# Side-chain swaps in a minibinder against a plant leucine-rich repeat protein

An exposed strand edge beside loops rich in leucine and serine poses a mixed chemical problem: a binder must satisfy backbone hydrogen bonds and cover nonpolar side chains without stranding polar groups. The site belongs to a leucine-rich repeat-containing N-terminal plant-type domain-containing protein from flowering plants (Mesangiospermae). All structures and binding changes here are computed by a prediction model rather than measured.

Target sequence: MRKHHKKLVLALLSLVAVVFSATDPNDFAILQAFRGGLENPELLEWPANDDDPCGQSWKHVFCSGLRVAQIQVQNMSLKGVLPQNLNQLTKLQRLGLQKNQFTGALPSLSGLSELQSVYLDANQFD

Starting binder: MPPKLELYLKDNGYWVVYVRLPKGPEFYVGFRKRRRAERLAADFQRAIEAWEAGEISAAEFLELVAEAIKRRVNAS

The binder has 76 residues, and every residue numbered higher belongs to the target. Initially, the binder's third strand pairs with the target backbone at Gln116, Val118 and Leu120, while its second helix lies along the loop from Ala105 to Gly111. Binder Lys10 forms a salt bridge with Asp121, and Tyr14 rests on Ala122 and hydrogen-bonds to the Asn123 backbone. Each variant is made from the template, the best design so far, and its swaps are carried forward only if it improves on that template.

Variant 1. The swaps are Tyr28 to Arg, Val29 to Ile and Glu63 to Asp. Tyr28 pairs with Val118 and Leu120 and lies against Tyr119, Val29 grazes Leu120 and Asp121, and Glu63 hydrogen-bonds to Ser110 and the Gly111 backbone. Scored against the target, the variant shows essentially no change in predicted affinity. Arg28 keeps the tyrosine's contacts and adds a salt bridge to Asp121, Ile29 meets Leu120, and the shorter Asp63 loses the Ser110 hydrogen bond. Gains and losses may cancel.

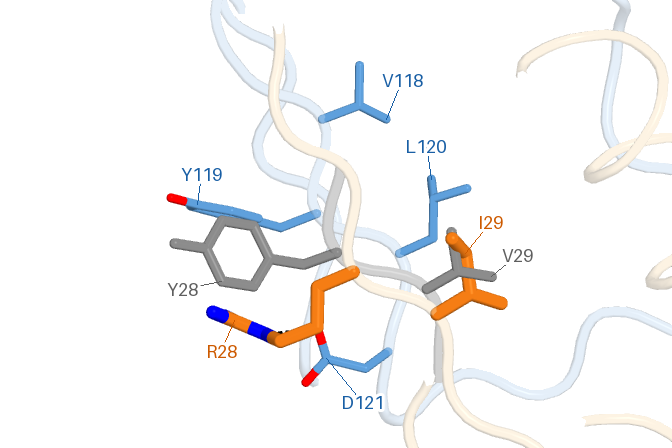
Tyr28 to Arg and Val29 to Ile near Val118, Tyr119, Leu120 and Asp121, with old side chains gray, new ones orange and target residues blue. In every panel, a dashed line is a polar contact in that particular model; the description keeps to bonds found in a majority of the models.

Variant 2. Ile69 to Tyr alters a second-helix residue in marginal contact with Leu106 and Leu120. The predicted consequence is weakened binding. The model cannot place the binder reliably, so the new contacts are unknown; a rigid phenol ring may be too bulky or polar beside these leucines.

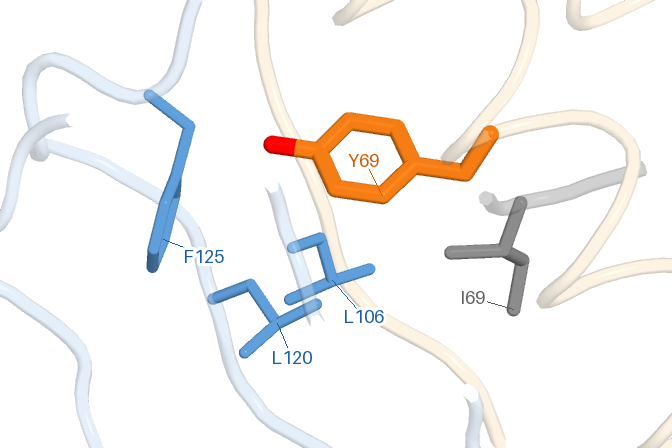
Ile69 to Tyr, with Leu106, Leu120 and Phe125.

Variant 3. Lys10 to Ala, Val16 to Ile and Phe27 to Leu come together. Lys10 pairs with Asp121, Val16 has no consistent target contact, and Phe27 covers Leu115 and Val118. On this prediction, the swaps would make binding much weaker. The binder's position becomes uncertain. Removing a salt bridge and shrinking a hydrophobic contact are both plausible causes, but they cannot be separated.

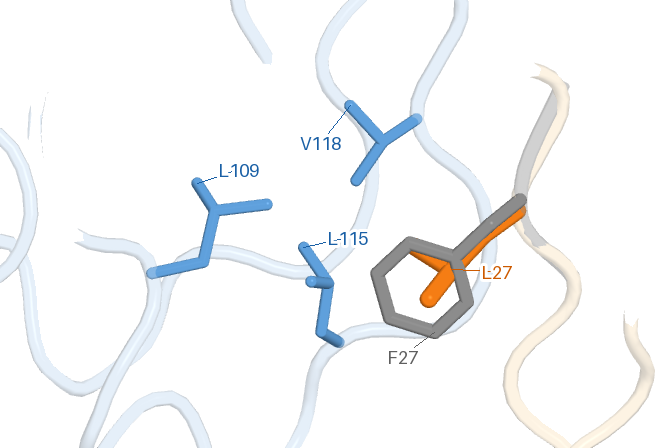
Phe27 to Leu, with Leu109, Leu115 and Val118.

Variant 4. This variant combines Glu26 to Arg, Leu62 to Val and Ala66 to Lys. Glu26 pairs through its backbone with Gln116 and Val118, Leu62 brushes Leu112 and Ser113, and Ala66 sits against Leu109. Should the swaps be adopted, the target is expected to be held more weakly. No dependable complex emerges to show which swap is responsible.

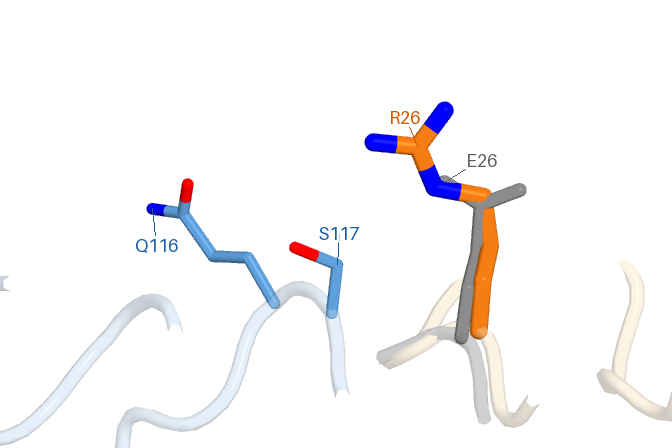
Glu26 to Arg, with Gln116 and Ser117.

Variant 5. Glu26 to Gln removes the charge from the strand residue paired with Gln116 and Val118. Against the target, it gives a computed gain in affinity and becomes the template. Gln26 keeps the backbone pairing and now lies against Ser117. A neutral amide probably costs less than a carboxylate to shield from water here.

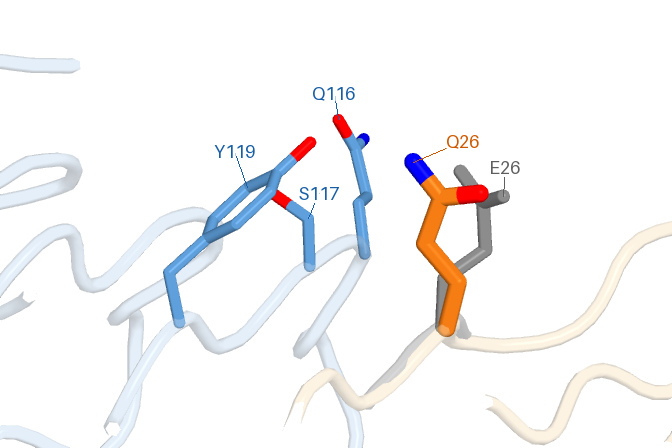
Glu26 to Gln, with Gln116, Ser117 and Tyr119.

Variant 6. Lys70 to Tyr replaces a helix residue that touches Ser108. The modelled consequence is greatly strengthened binding, and Tyr70 joins Gln26 in the template. The ring covers Pro107 as well as Ser108. Aromatic faces stack well on proline, which likely explains the advantage over a flexible, charged chain.

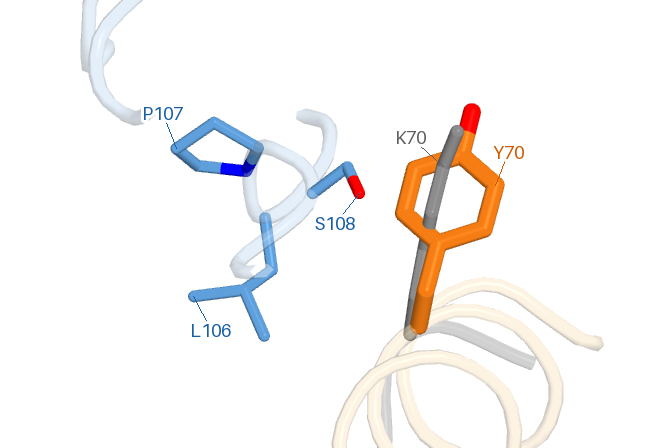
Lys70 to Tyr, with Leu106, Pro107 and Ser108.

Variant 7. Gly30 to Pro changes a third-strand residue that only skims Asp121. By prediction, this would make binding much weaker. Pro30 contacts Leu120 and Asp121, but Tyr14 loses its contact with Ala122 and Val73 its contact with Phe125. Proline restricts the backbone and lacks an amide hydrogen, so it may distort the strand and displace neighboring parts of the interface.

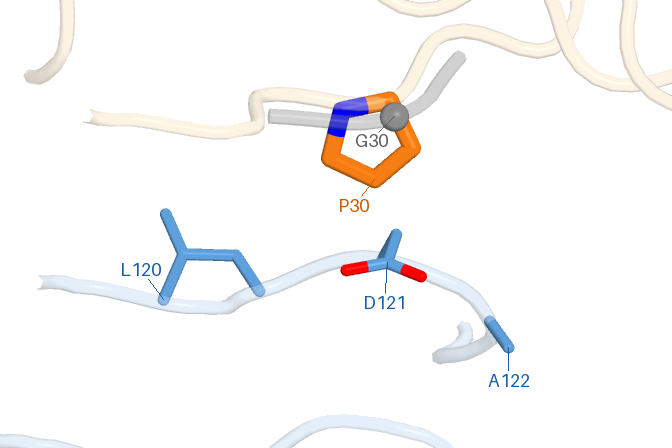
Gly30 to Pro, with Leu120, Asp121 and Ala122.

Variant 8. Tyr28 to Phe removes the hydroxyl from the ring lying against Tyr119. With this swap, the target is predicted to be held about equally tightly, so Tyr28 stays. Phe28 retains both the Tyr119 contact and the backbone pairing, suggesting that the hydroxyl contributes little.

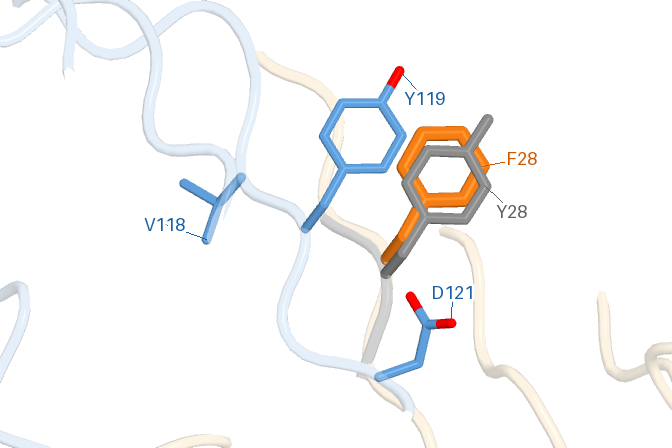
Tyr28 to Phe, with Val118, Tyr119 and Asp121.

Variant 9. Val29 to Met lengthens a side chain that just reaches Leu120. The variant registers a loss in predicted affinity. Met29 makes fuller contact with Leu120, so the contacts do not explain the loss. Valine and the isoleucine of variant 1 are both beta-branched, a shape that may support this strand better.

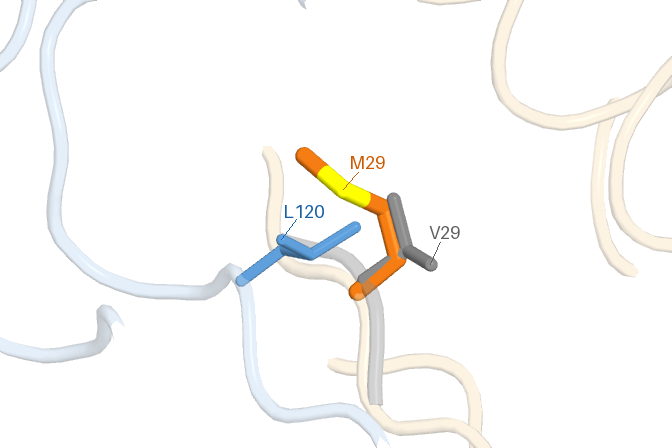
Val29 to Met, with Leu120.

Variant 10. The swaps are Pro25 to Glu, Gln26 to Leu and Ile69 to Phe. Pro25 rests on Gln116, Gln26 pairs with the target strand and touches Ser117, and Ile69 lies at the fringe of Leu106 and Leu120. The computed consequence is severely weakened binding. No reliable arrangement is found. A ring at position 69 is again suspect, as in variant 2, although either strand swap could contribute.

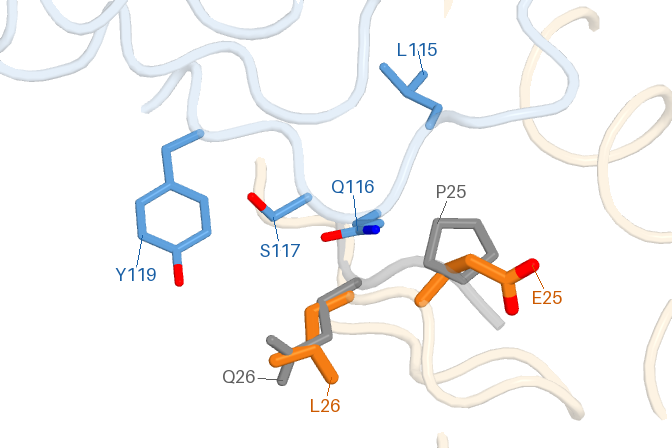
Gln26 to Leu and Pro25 to Glu, with Leu115, Gln116, Ser117 and Tyr119.

Variant 11. Val73 to Tyr enlarges a helix residue nestled against Leu106 and Phe125. On this prediction, binding would be weaker. Tyr73 keeps both contacts and extends to Asp126, yet the extra reach does not help. This hydrophobic patch may accommodate a compact side chain more comfortably.

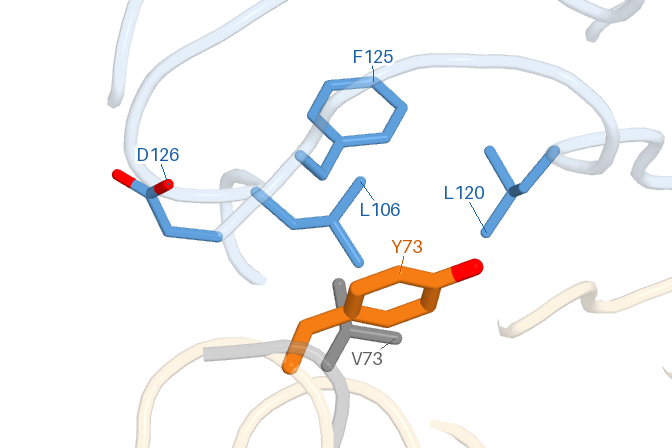
Val73 to Tyr, with Leu106, Leu120, Phe125 and Asp126.

Variant 12. Pro25 to Tyr replaces the third-strand residue resting on Gln116. Should it be adopted, the model expects the target to be held more weakly. Tyr25 touches Leu115 as well as Gln116, so lost contact is not the evident cause. Proline's rigidity may help set up the adjoining strand pairing.

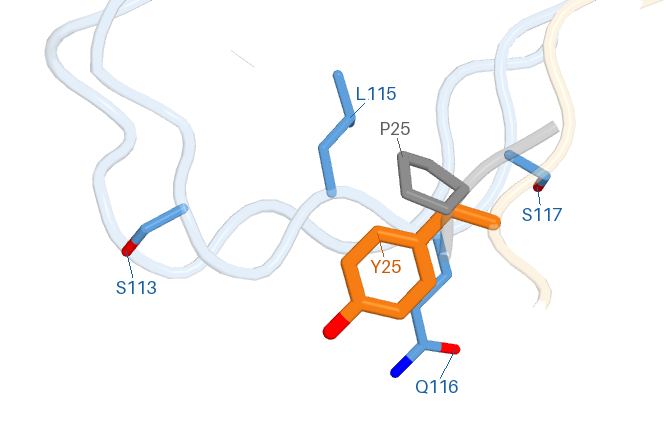
Pro25 to Tyr, with Ser113, Leu115, Gln116 and Ser117.

Variant 13. Phe27 to Trp accompanies Gly30 to Leu and Glu63 to Gln. Phe27 covers Leu115 and Val118, Gly30 skims Asp121, and Glu63 hydrogen-bonds to Ser110 and Gly111. Scored against the target, the combination shows a large loss in predicted affinity. The binding geometry is unresolved. Added bulk at 27 or 30 could crowd the paired strands, but no swap is isolated.

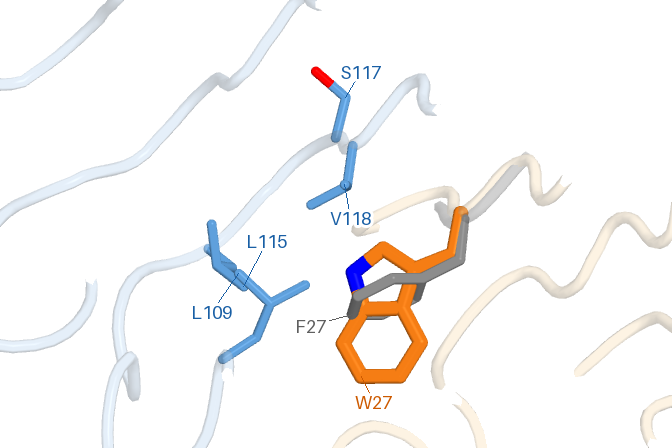
Phe27 to Trp, with Leu109, Leu115, Ser117 and Val118, the variant laid onto the template's pose.

Variant 14. Asn74 to Trp replaces a residue that touches Ala105 and hydrogen-bonds to the Leu106 backbone. The predicted consequence is greatly weakened binding. The model no longer settles on a placement. Tryptophan probably cannot reproduce the small amide's hydrogen bond and may be too large to sit so near the loop.

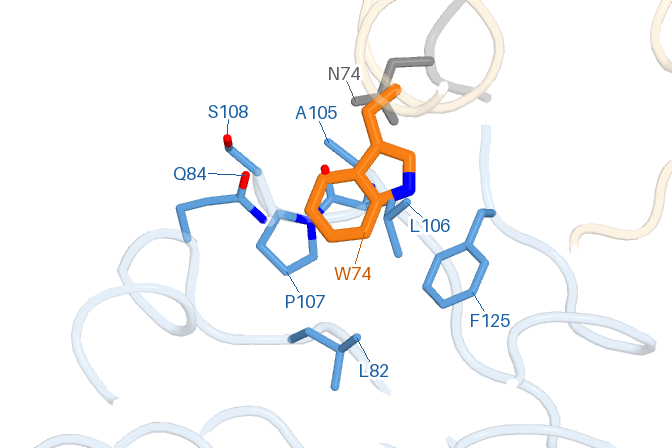
Asn74 to Trp, with Ala105, Leu106, Pro107 and Ser108, the variant laid onto the template's pose.

Variant 15. The swaps are Asn12 to Asp, Ala66 to Lys and Tyr70 to Phe. Asn12 grazes Ala122 from a loop, Ala66 touches Leu109, and Tyr70 covers Pro107 and Ser108. On this prediction, they would make binding stronger, and all three enter the template. Asp12 and Phe70 keep their predecessors' contacts, while Lys66 still touches Leu109 and adds hydrogen bonds to the Leu109 and Leu112 backbone. Glu63 loses its contacts with Ser110 and Gly111, and binder Lys10 now lies near the like-charged Lys99. Lysine's reach into the loop may help, but the credit is shared; its presence in variant 4 shows that it guarantees nothing.

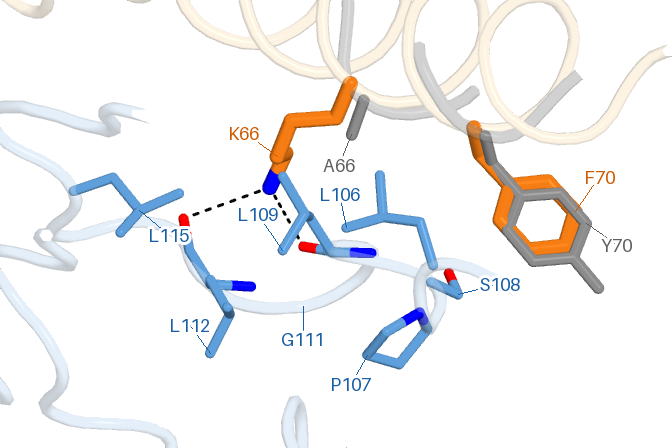
Ala66 to Lys and Tyr70 to Phe, with Pro107, Ser108, Leu109 and Leu112.

Variant 16. Lys66 to Met removes the amine that hydrogen-bonds to the Leu109 and Leu112 backbone. If it is adopted, the target is expected to be held about as tightly, so Lys66 remains. Met66 lies against Leu109 and Ser110, and Glu63 regains its hydrogen bonds to Ser110 and Gly111. The two arrangements appear to be comparable ways of engaging this loop.

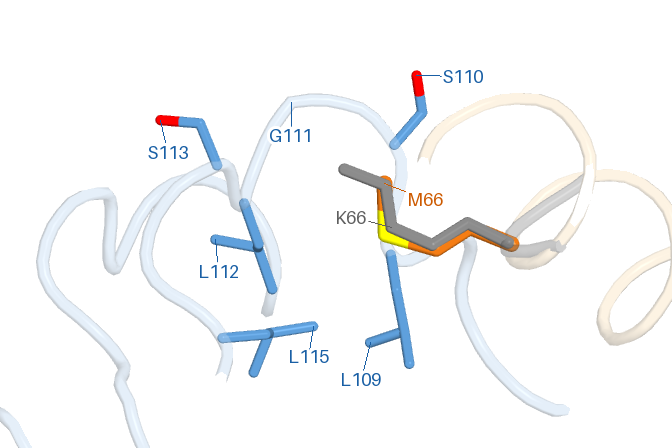
Lys66 to Met, with Leu109, Ser110, Gly111 and Leu112.

Variant 17. Tyr28 to Ile puts a branched aliphatic group in place of the ring against Tyr119. The variant shows a large computed loss in affinity. Ile28 keeps the backbone pairing and the Tyr119 contact, and Gln26 gains a hydrogen bond to Tyr119, but Leu62 leaves Ser113 and Lys66 loses its bond to Leu109. Tyrosine, phenylalanine and arginine all offer a flat group to Tyr119; isoleucine does not, and may shift the binder.

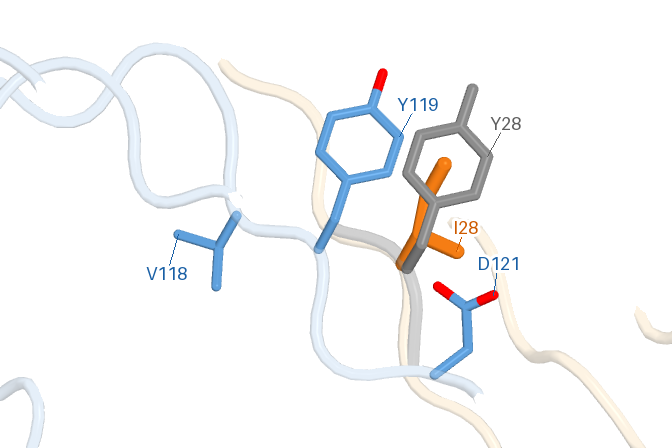
Tyr28 to Ile, with Val118, Tyr119 and Asp121.

Variant 18. Arg36 to His alters a first-helix residue in slight contact with Asp126. The modelled consequence is largely preserved binding, and Arg36 stays. His36 makes no lasting target contact, suggesting that this peripheral position contributes little.

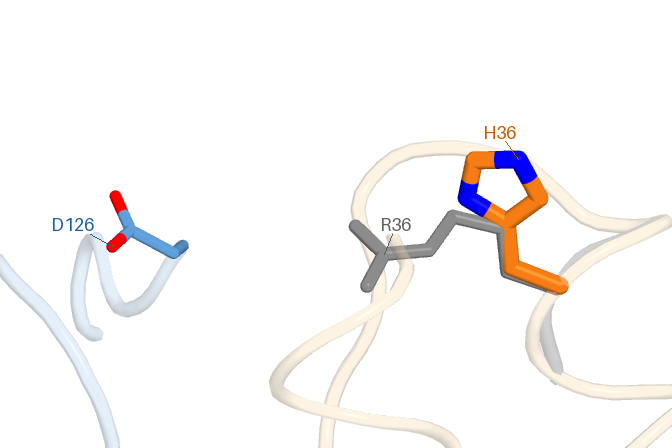
Arg36 to His, with Asp126.

Variant 19. Phe27 to Leu, Tyr28 to Leu and Val29 to Ala change consecutive strand residues. Phe27 covers Leu115 and Val118, Tyr28 lies against Tyr119, and Val29 grazes Leu120 and Asp121. By prediction, the swaps would make binding much weaker. The binder cannot be positioned with confidence. Losing both rings and a strand-favoring valine probably undermines the central interface, though their separate effects are unknown.

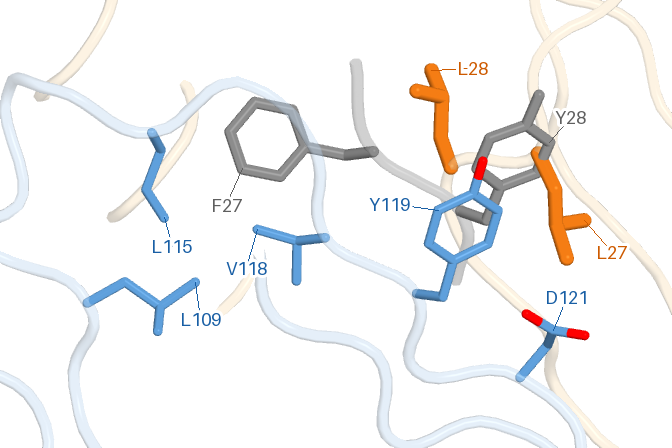
Tyr28 to Leu and Phe27 to Leu, with Leu115, Val118 and Tyr119, the variant laid onto the template's pose.

The best design overall is variant 15, which differs from the start by Asn12 to Asp, Glu26 to Gln, Ala66 to Lys and Lys70 to Phe. Its interface is confidently modelled, and its predicted binding is much stronger than that of the starting binder.

Final binder: MPPKLELYLKDDGYWVVYVRLPKGPQFYVGFRKRRRAERLAADFQRAIEAWEAGEISAAEFLELVKEAIFRRVNAS

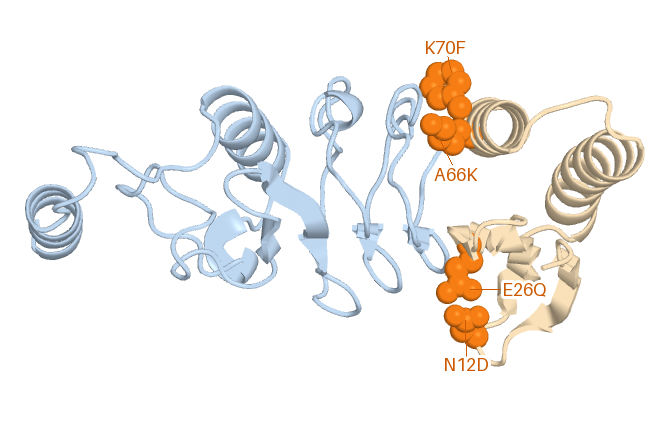
The whole final complex, with the target pale blue, the binder pale orange and side chains that differ from the start as orange spheres.

The predictions favor a binder that extends the target's sheet through the backbone of positions 26 and 28. Along that strand they prefer proline at 25, neutral glutamine at 26 beside Ser117, a flat side chain at 28 against Tyr119, a beta-branched residue at 29 and glycine at 30. Phe27 over Leu115 and Val118 and the Lys10 salt bridge to Asp121 appear worth keeping, although neither is tested alone. Tyr14 holds Ala122 and Asn123 in the final model but is never varied.

On the helix, the predictions favor an aromatic ring at 70 over Pro107 and Ser108, compact valine at 73 against Leu106 and Phe125, and asparagine at 74 for the Leu106 backbone. Lysine and methionine serve about equally at 66 beside Leu109. They disfavor proline at 30, isoleucine at 28, methionine at 29, and large rings at 25, 69, 73 and 74, even where the swap adds contact with the target.